Mutating a nanobody against pyrrolidone-carboxylate peptidase

The surface of pyrrolidone-carboxylate peptidase covered by this nanobody was made mostly of loops, with a few residues from strand and helix. The enzyme came from Brachyspira hyodysenteriae. Every structure, and every judgment of whether a mutation raised, lowered or preserved binding, was computed rather than measured.

Target sequence: MKALITGFEPFDKEEINPSWEAVSSLHNNIDDIEIIKLKLPTVFKKSYEKLFDSLENIKPDIVICVGQAGGRYEISLERVAVNIDDAGIKDNEGNQPIDEIIFNDGENAYFSRLPIKRIKEELNKISIPSAVSNTAGTFVCNHIMYSLLYYIKKNNLNIKGGFIHVPYITEQILDKPNTPYMTKDMIVKALEVIIKTSLYN

Starting nanobody: QWQLVESGGGLVQAGGSLRLSCTASGFTGVPDLMGWYRQTAGNEREWVAFIDTDGDTLYADSVKGRFTISRDNAKNTVYLQMNSLKPEDTAVYYCAAADEDDGYDLHWGQGTPVTVSS

Predicted starting complex, target first:
């Protein structure tokens, strides 16, 4: 079995992105699952272009996109992506779409294809805090989640897929008083549980 | 094997209200996620609202603040209270249900038409 796990480049004045720090720290194999890692640009459109090219070449059994959600206390299991780009800041190439449709021929929303409530239960068993989130925002993270699910649906693929938001890691908050975080090791373990729970059910 | 039956559609004047209901049968237990889509002629179905077994709700921006979804798990029934209706809400409304086991693949009802006159 093949799992494609993505993280993002740093953005918005951060020197690192906890999603890529955690994804790049995954072992190349978890049990009999081959882990393929992909770093996505934090850029509208270019992020899904790179993702789609990799999906066509790799043909994975599962795709999990991981992104940063600074200020959150837990792993966020994203339930839904919406067909809107509405950016509060510029991406890494200066794009800032406002109320723009991602794909004109797509549905207005797509739902996660991960067992997000079972994942929450399994993370609870190992004392890793998590929550189901009903909004991935309208920046590049929602953009890539929507695009992934659109691609799966449009191509009638029988693969699992979804999006996970992770908090800041400890390196990011050393100069940010009163700021929530999670250790990189906890995030890596969470991702391992997410992959196994999604494939072995 | 899942059957979803909608009711409560009809004709209403702009600014009016309607309450849709949908009863699910043929399930073992209660569907994990229930909700509503709508479709206008010549367009794709659009998501309107969803509610899970815990009562957590999701709304499309176009209906937020006007529509309220609720659920009676004992009756396997989901409701959509539609207030402050506009002519652009005219559509066929479809009940939908999903289970997390297949990544929320949707099962559909037959649809109930709603017409909002100006």
């Amino acid at each position: 079995m093949k799992a494609l796990i993505t993280g993002f480049e740093p953005f918005d004045k951060e020197e690192i992105n906890p999603s890529w720090e955690a994804v790049s720290s995954l072992h190349n194999n978890i049990d009999d699952i081959e882990i393929i890692k992909l770093k996505l640009p934090t850029v509208f459109k270019k992020s899904y272009e790179k993702l789609f090219d990799s999906l066509e070449n790799i043909k994975p059994d599962i795709v999990i996109c991981v992104g940063q959600a600074g200020g959150r206390y837990e792993i966020s299991l994203e339930r839904v992506a919406v067909n809107i780009d509405d950016a509060g800041i510029k991406d890494n190439e200066g794009n800032q779409p406002i109320d723009e449709i991602i794909f004109n021929d797509g549905e207005n929303a797509y739902f996660s294809r991960l067992p997000i409530k079972r994942i929450k239960e399994e993370l609870n068993k190992i004392s890793i805090p998590s929550a189901v989130s009903n909004t991935a925002g309208t920046f590049v993270c929602n953009h890539i989640m929507y695009s992934l699910l659109y691609y799966i649906k449009k191509n009638n693929l029988n693969i699992k897929g979804g999006f996970i938001h992770v908090p800041y890691i400890t390196e990011q908050i050393l100069d940010k008083p009163n700021t929530p975080y999670m250790t990189k090791d906890m995030i890596v373990k969470a991702l391992e549980v997410i992959i196994k729970t999604s494939l072995y059910n | 094997q899942w059957q979803l039956v909608e009711s409560g559609g009809g004709l209403v004047q702009a600014g009016g209200s309607l309450r849709l209901s949908c009863t699910a049968s043929g399930f073992t237990g209660v569907p994990d996620l229930m909700g509503w889509y709508r479709q206008t002629a010549g367009n794709e179905r659009e998501w309107v609202a969803f509610i899970d077994t815990d009562g957590d709700t999701l709304y499309a921006d176009s209906v937020k603040g006007r529509f309220t979804i609720s659920r009676d798990n004992a009756k396997n029934t989901v409701y959509l209270q539609m207030n402050s209706l506009k002519p652009e809400d005219t559509a066929v409304y479809y009940c939908a249900a999903a289970d997390e086991d297949d990544g929320y693949d949707l099962h559909w009802g037959q649809g109930t038409p709603v017409t909002v006159s100006s």

Residues were numbered sequentially along each chain, not by an antibody scheme. Each step mutated the parent sequence, meaning the best design up to that point. The starting nanobody could not be placed reliably on the target.

1. L33→I, in CDR1, did not appreciably move predicted binding. The mutation kept the side chain's size and hydrophobicity while bringing its branch closer to the backbone. Neither version had a dependable pose, so there were no contacts to compare, and the starting sequence remained the parent.

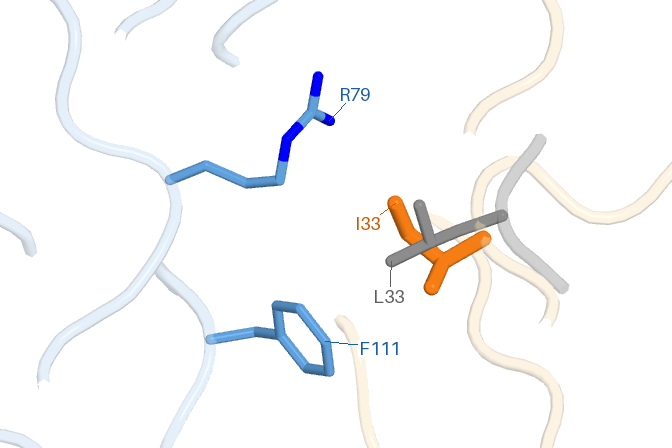
Binder L33→I with target R79 and F111, with the old side chain in gray, the new one in orange and target residues in blue. In every panel, a dashed line is a polar contact in that particular model; the text follows the consensus of the predictions, so the two can differ.

2. Predicted affinity for D105→K, in CDR3, was compromised. A short acidic side chain became a long basic one. The target may have preferred a negative charge here, but without a settled pose for either sequence no partner could be assigned. The binder kept D105.

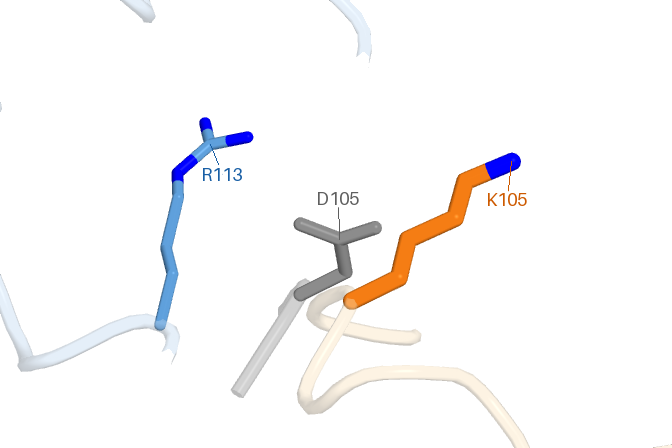
Binder D105→K with target R113.

3. Modelled binding by the D54→Q variant trailed that of the parent sequence. This removed a negative charge from CDR2 and lengthened the side chain. Both placements were uncertain, so the lost charge was only a possible cause. The mutation was dropped.

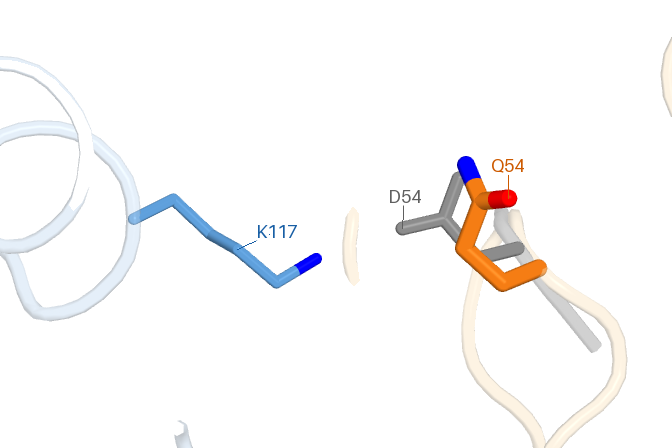
Binder D54→Q with target K117.

4. With T53→D, in CDR2, the variant was expected to roughly match the parent sequence as a binder. The new acid sat between binder D52 and D54, and the complex remained poorly defined. Extra negative charge was apparently not enough in itself, and T53 stayed.

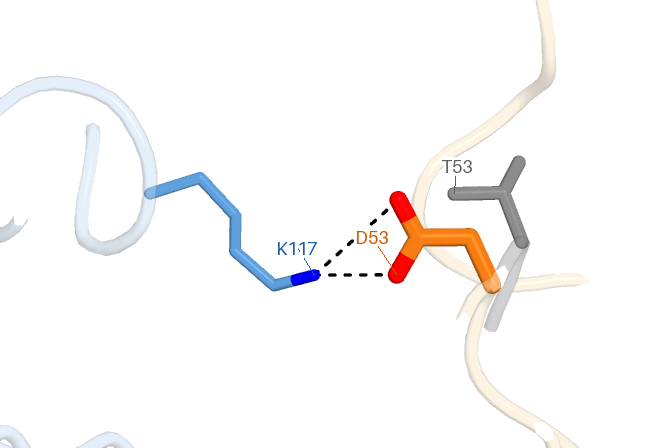
Binder T53→D with target K117.

5. The CDR1 mutation D32→Q weakened predicted binding. As in step 3, an aspartate had been traded for a neutral amide. This hinted that the nanobody's existing acids were useful, although neither model offered trustworthy contacts to confirm it. The parent sequence was unchanged.

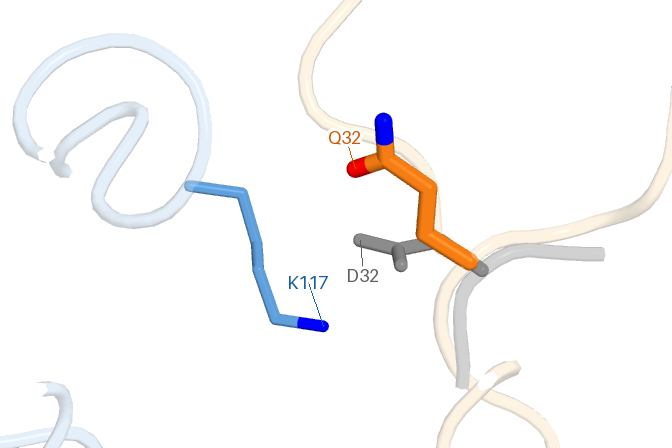
Binder D32→Q with target K117.

6. A98→L, at the base of CDR3, greatly improved predicted binding. The nanobody now took up a well-defined pose, in which L98 only grazed target F111. So light a contact hardly explained the gain, and the larger side chain may also have steadied CDR3 or filled out a hydrophobic patch facing that ring. A98→L was carried forward.

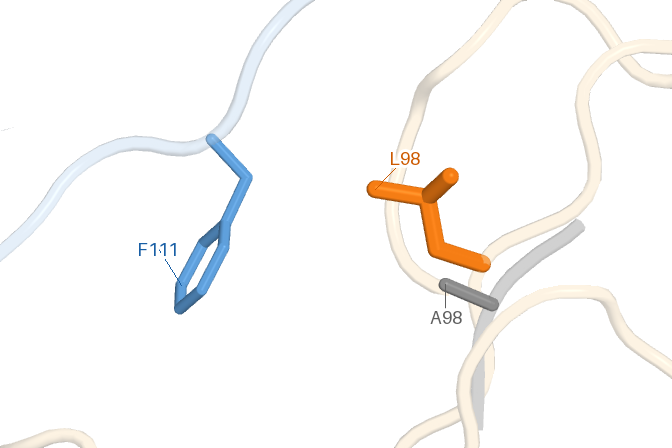
Binder A98→L with target F111.

7. Computed affinity for L58→F, in CDR2, was severely compromised. Binder L58 had rested against target R79 and N134, whereas the phenylalanine variant could no longer be placed with confidence. A rigid aromatic ring was probably too bulky, or badly shaped, for the space that leucine occupied. L58 was retained.

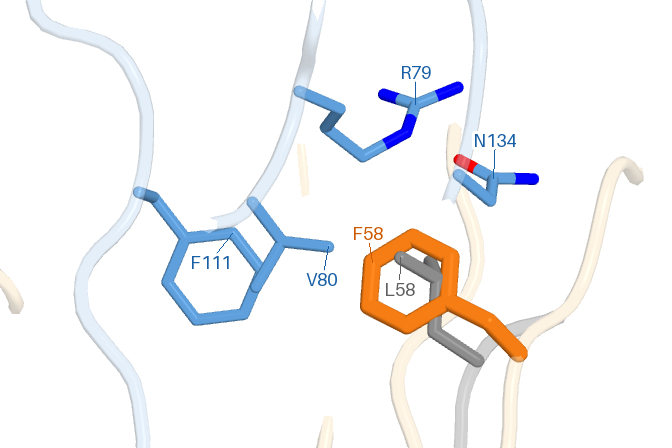
Binder L58→F with target R79, V80, F111 and N134.

8. Predicted binding by the D105→K variant, now made alongside L98, fell far behind that of the parent sequence. Binder D105 had formed a salt bridge with target R113, and with lysine the defined pose disappeared. The likely cause was that an attractive pair had become two positive charges, which would also fit step 2. The aspartate stayed.

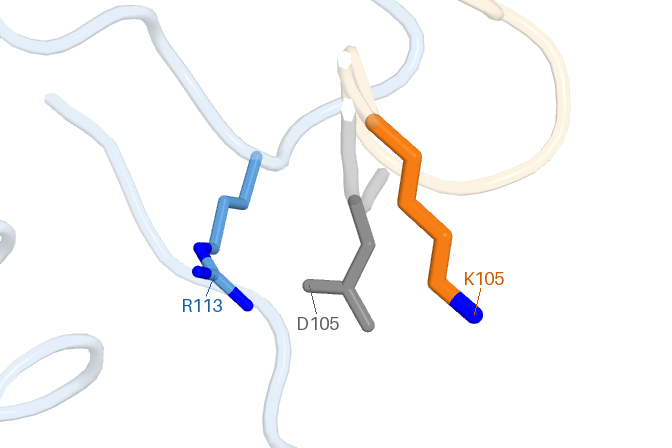
Binder D105→K, in the L98 background, with target R113.

9. Had L58→D gone ahead, the parent sequence would have been by far the better predicted binder. Leucine's packing against target R79 and N134 gave way to an unreliable placement. An acid near an arginine might have looked attractive, but together with step 7 the result suggested that this position needed a nonpolar side chain of moderate size. The mutation was discarded.

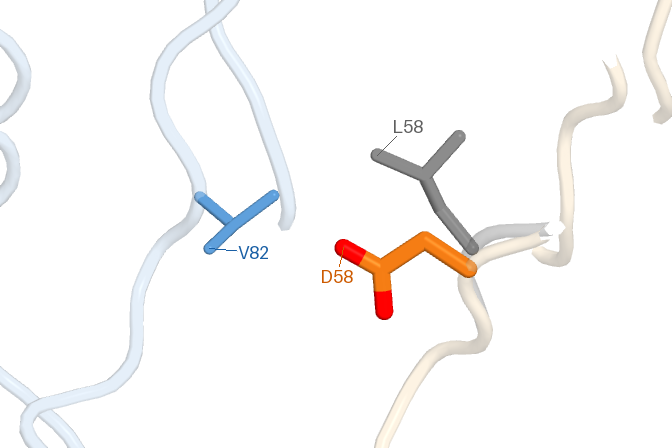
Binder L58→D with target V82, the old binder laid onto the new pose.

10. The CDR3 mutation E100→K sharply weakened modelled binding. Binder E100 had lain against target P115, and the lysine variant had no dependable pose. Target K117 and R118 followed closely after that proline, so the charge reversal plausibly replaced attraction to a basic patch with repulsion. E100 was kept.

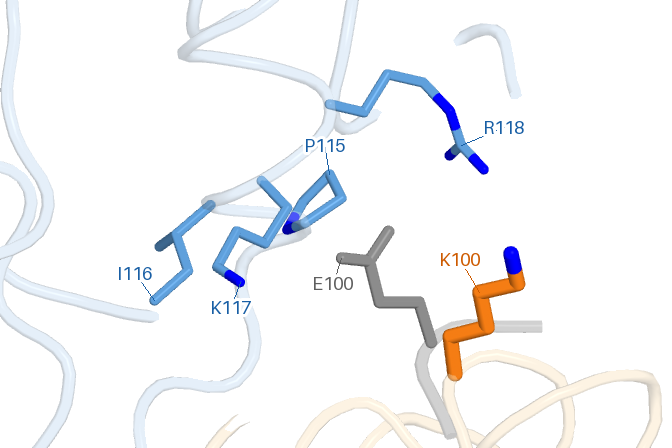
Binder E100→K with target P115, I116, K117 and R118.

11. Y104→G, in CDR3, left predicted binding about where it was. The tyrosine had packed against target R113 and L114, while glycine merely brushed R113. Elsewhere, binder E100 gained a hydrogen bond to the backbone of target I116, and binder E44 gained a salt bridge with target K154 but also approached the like-charged target E107. Either the new bonds offset the missing ring, or the ring had contributed little. The parent sequence kept Y104.

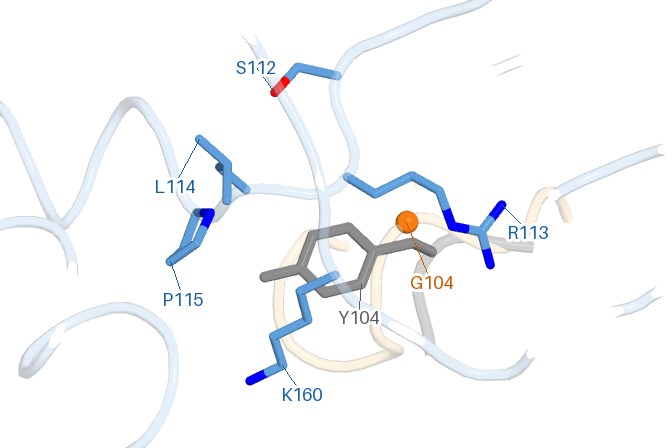
Binder Y104→G with target S112, R113, L114, P115 and K160.

12. Predicted affinity for E100→Q was heavily compromised. Where glutamate had leaned on target P115, glutamine packed against target K117 and R118 and hydrogen-bonded to their backbone. Binder D32 also gained packing and a salt bridge with K117. However, binder D52 lost its own salt bridge to K117, framework W47 lost its packing against target A109 and F111, and binder E44 drew near target E107. New local contacts thus seemed to come at the expense of the wider interface. Since lysine had also fared badly, the negative charge at position 100 probably mattered, and it was retained.

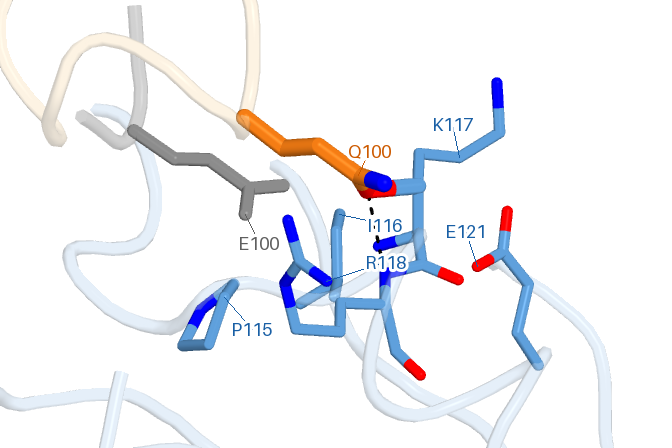
Binder E100→Q with target P115, I116, K117, R118 and E121.

13. Computed binding by the L58→I variant surpassed that of the parent sequence. Leucine had touched target R79 and N134, whereas isoleucine lay against F111 and N134. Nearby, binder D56 gained a salt bridge with R79 and a hydrogen bond to N134, although binder E100 lost its contact with target P115. Unlike phenylalanine or aspartate, isoleucine preserved leucine's size and aliphatic character. Its different branching may have turned the nonpolar surface toward F111 and left R79 open to an acid. L58→I was carried forward.

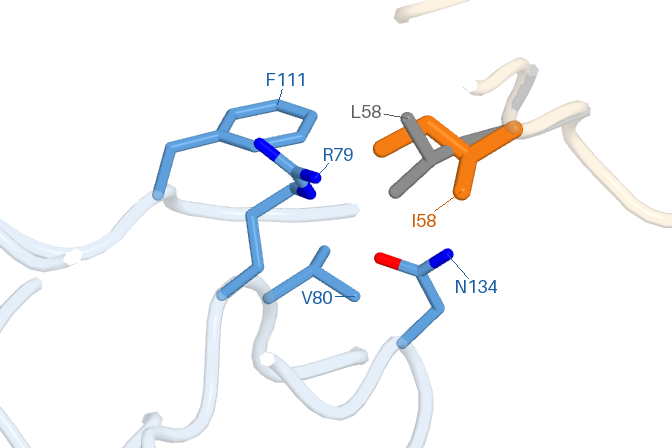
Binder L58→I with target R79, V80, F111 and N134.

14. Had D56→E been adopted in CDR2, the parent sequence would have been about matched in predicted binding. Glutamate preserved both the salt bridge with target R79 and the hydrogen bond to target N134, so the extra length appeared tolerable. Binder E100 regained contact with target P115, while binder I58 lost target F111 and binder E44 moved close to the acidic target E107. With no clear net gain, D56 stayed.

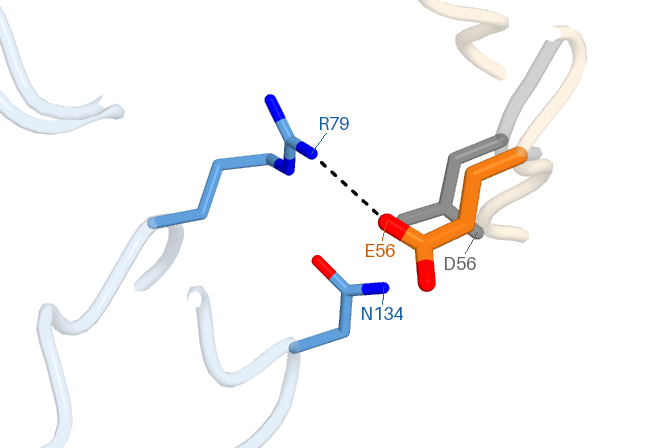
Binder D56→E with target R79 and N134.

15. The CDR2 mutation D56→H greatly weakened predicted binding. Aspartate had engaged target R79 and N134, but histidine left the nanobody without a credible pose. Histidine can form hydrogen bonds, yet it is bulkier and mostly uncharged. Set beside the tolerated glutamate, this pointed to a need for a carboxylate opposite R79. The mutation was dropped.

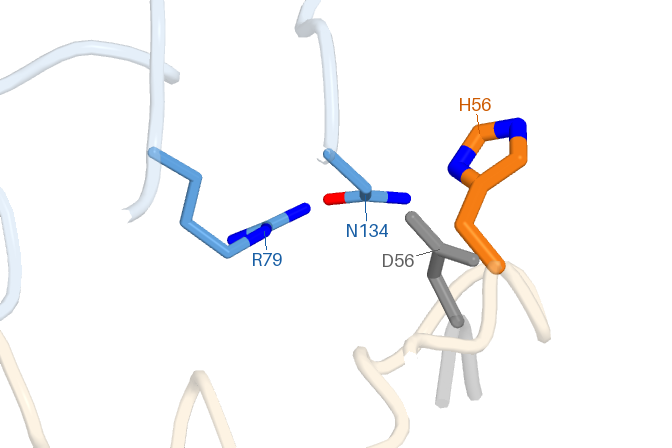
Binder D56→H with target R79 and N134.

16. V30→I, in CDR1, slightly improved predicted binding. Neither side chain made lasting contact with the target, and the only contact change was that binder Y104 no longer packed against target P115. The contacts did not explain this small gain. V30→I entered the parent sequence.

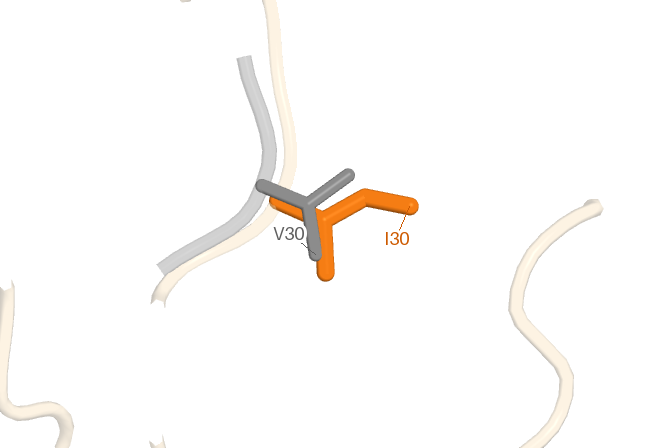
Binder V30→I, with no target residue close enough to be drawn.

17. Predicted affinity for L106→A, in CDR3, was improved. Neither leucine nor alanine touched the target consistently, but binder Y104 recovered its packing against target P115. The effect was presumably indirect, with the smaller side chain perhaps letting CDR3 settle more comfortably against the target loop. L106→A was kept.

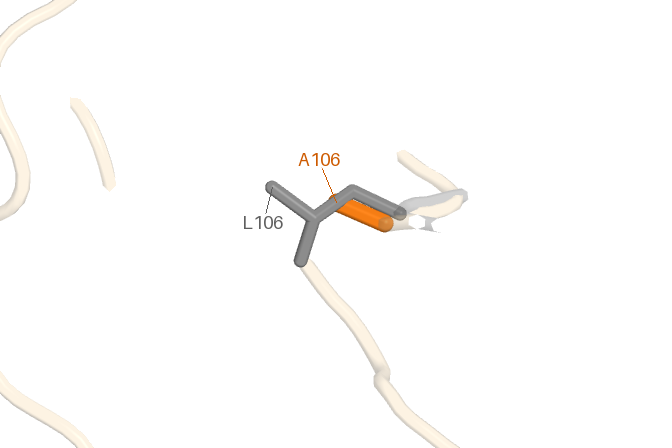
Binder L106→A, with no target residue near enough to be shown.

The best design combined V30→I, L58→I, A98→L and L106→A. It had a confidently modelled interface and was predicted to bind far better than the starting nanobody.

Final sequence: QWQLVESGGGLVQAGGSLRLSCTASGFTGIPDLMGWYRQTAGNEREWVAFIDTDGDTIYADSVKGRFTISRDNAKNTVYLQMNSLKPEDTAVYYCAALDEDDGYDAHWGQGTPVTVSS

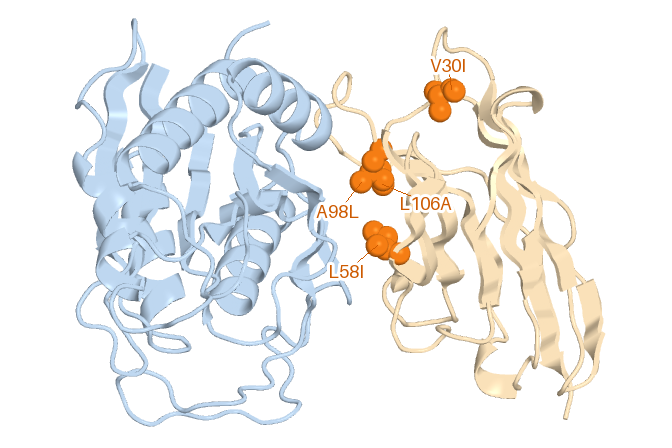
The whole final complex, with the target in pale blue, the binder in pale orange and the side chains that differ from the start as orange spheres.

Overall, the predictions favored a binder that met this target's basic residues with acids. In the final CDR2, D52 formed salt bridges with target R79 and K117, D54 with K117, and D56 with R79, alongside its hydrogen bond to target N134. Position 56 accepted either aspartate or glutamate. In CDR3, E100 paired with target R118 and D105 with target R113.

The predictions also favored nonpolar cover for target F111, supplied by binder W47, F50, I58 and L98. Leucine was far preferable to alanine at 98, and a medium aliphatic side chain suited 58, with isoleucine the best of those tried. Backbone hydrogen bonds linked binder W47 to target N108 and binder G103 to target R113. Binder Y104 lay along target R113 to P115, though glycine had been tolerated there. Away from direct contact, alanine was preferred at 106 and, slightly, isoleucine at 30. The changes to avoid, by these predictions, were an aromatic or acidic residue at binder position 58 and the removal or reversal of negative charge at 32, 54, 56, 100 or 105.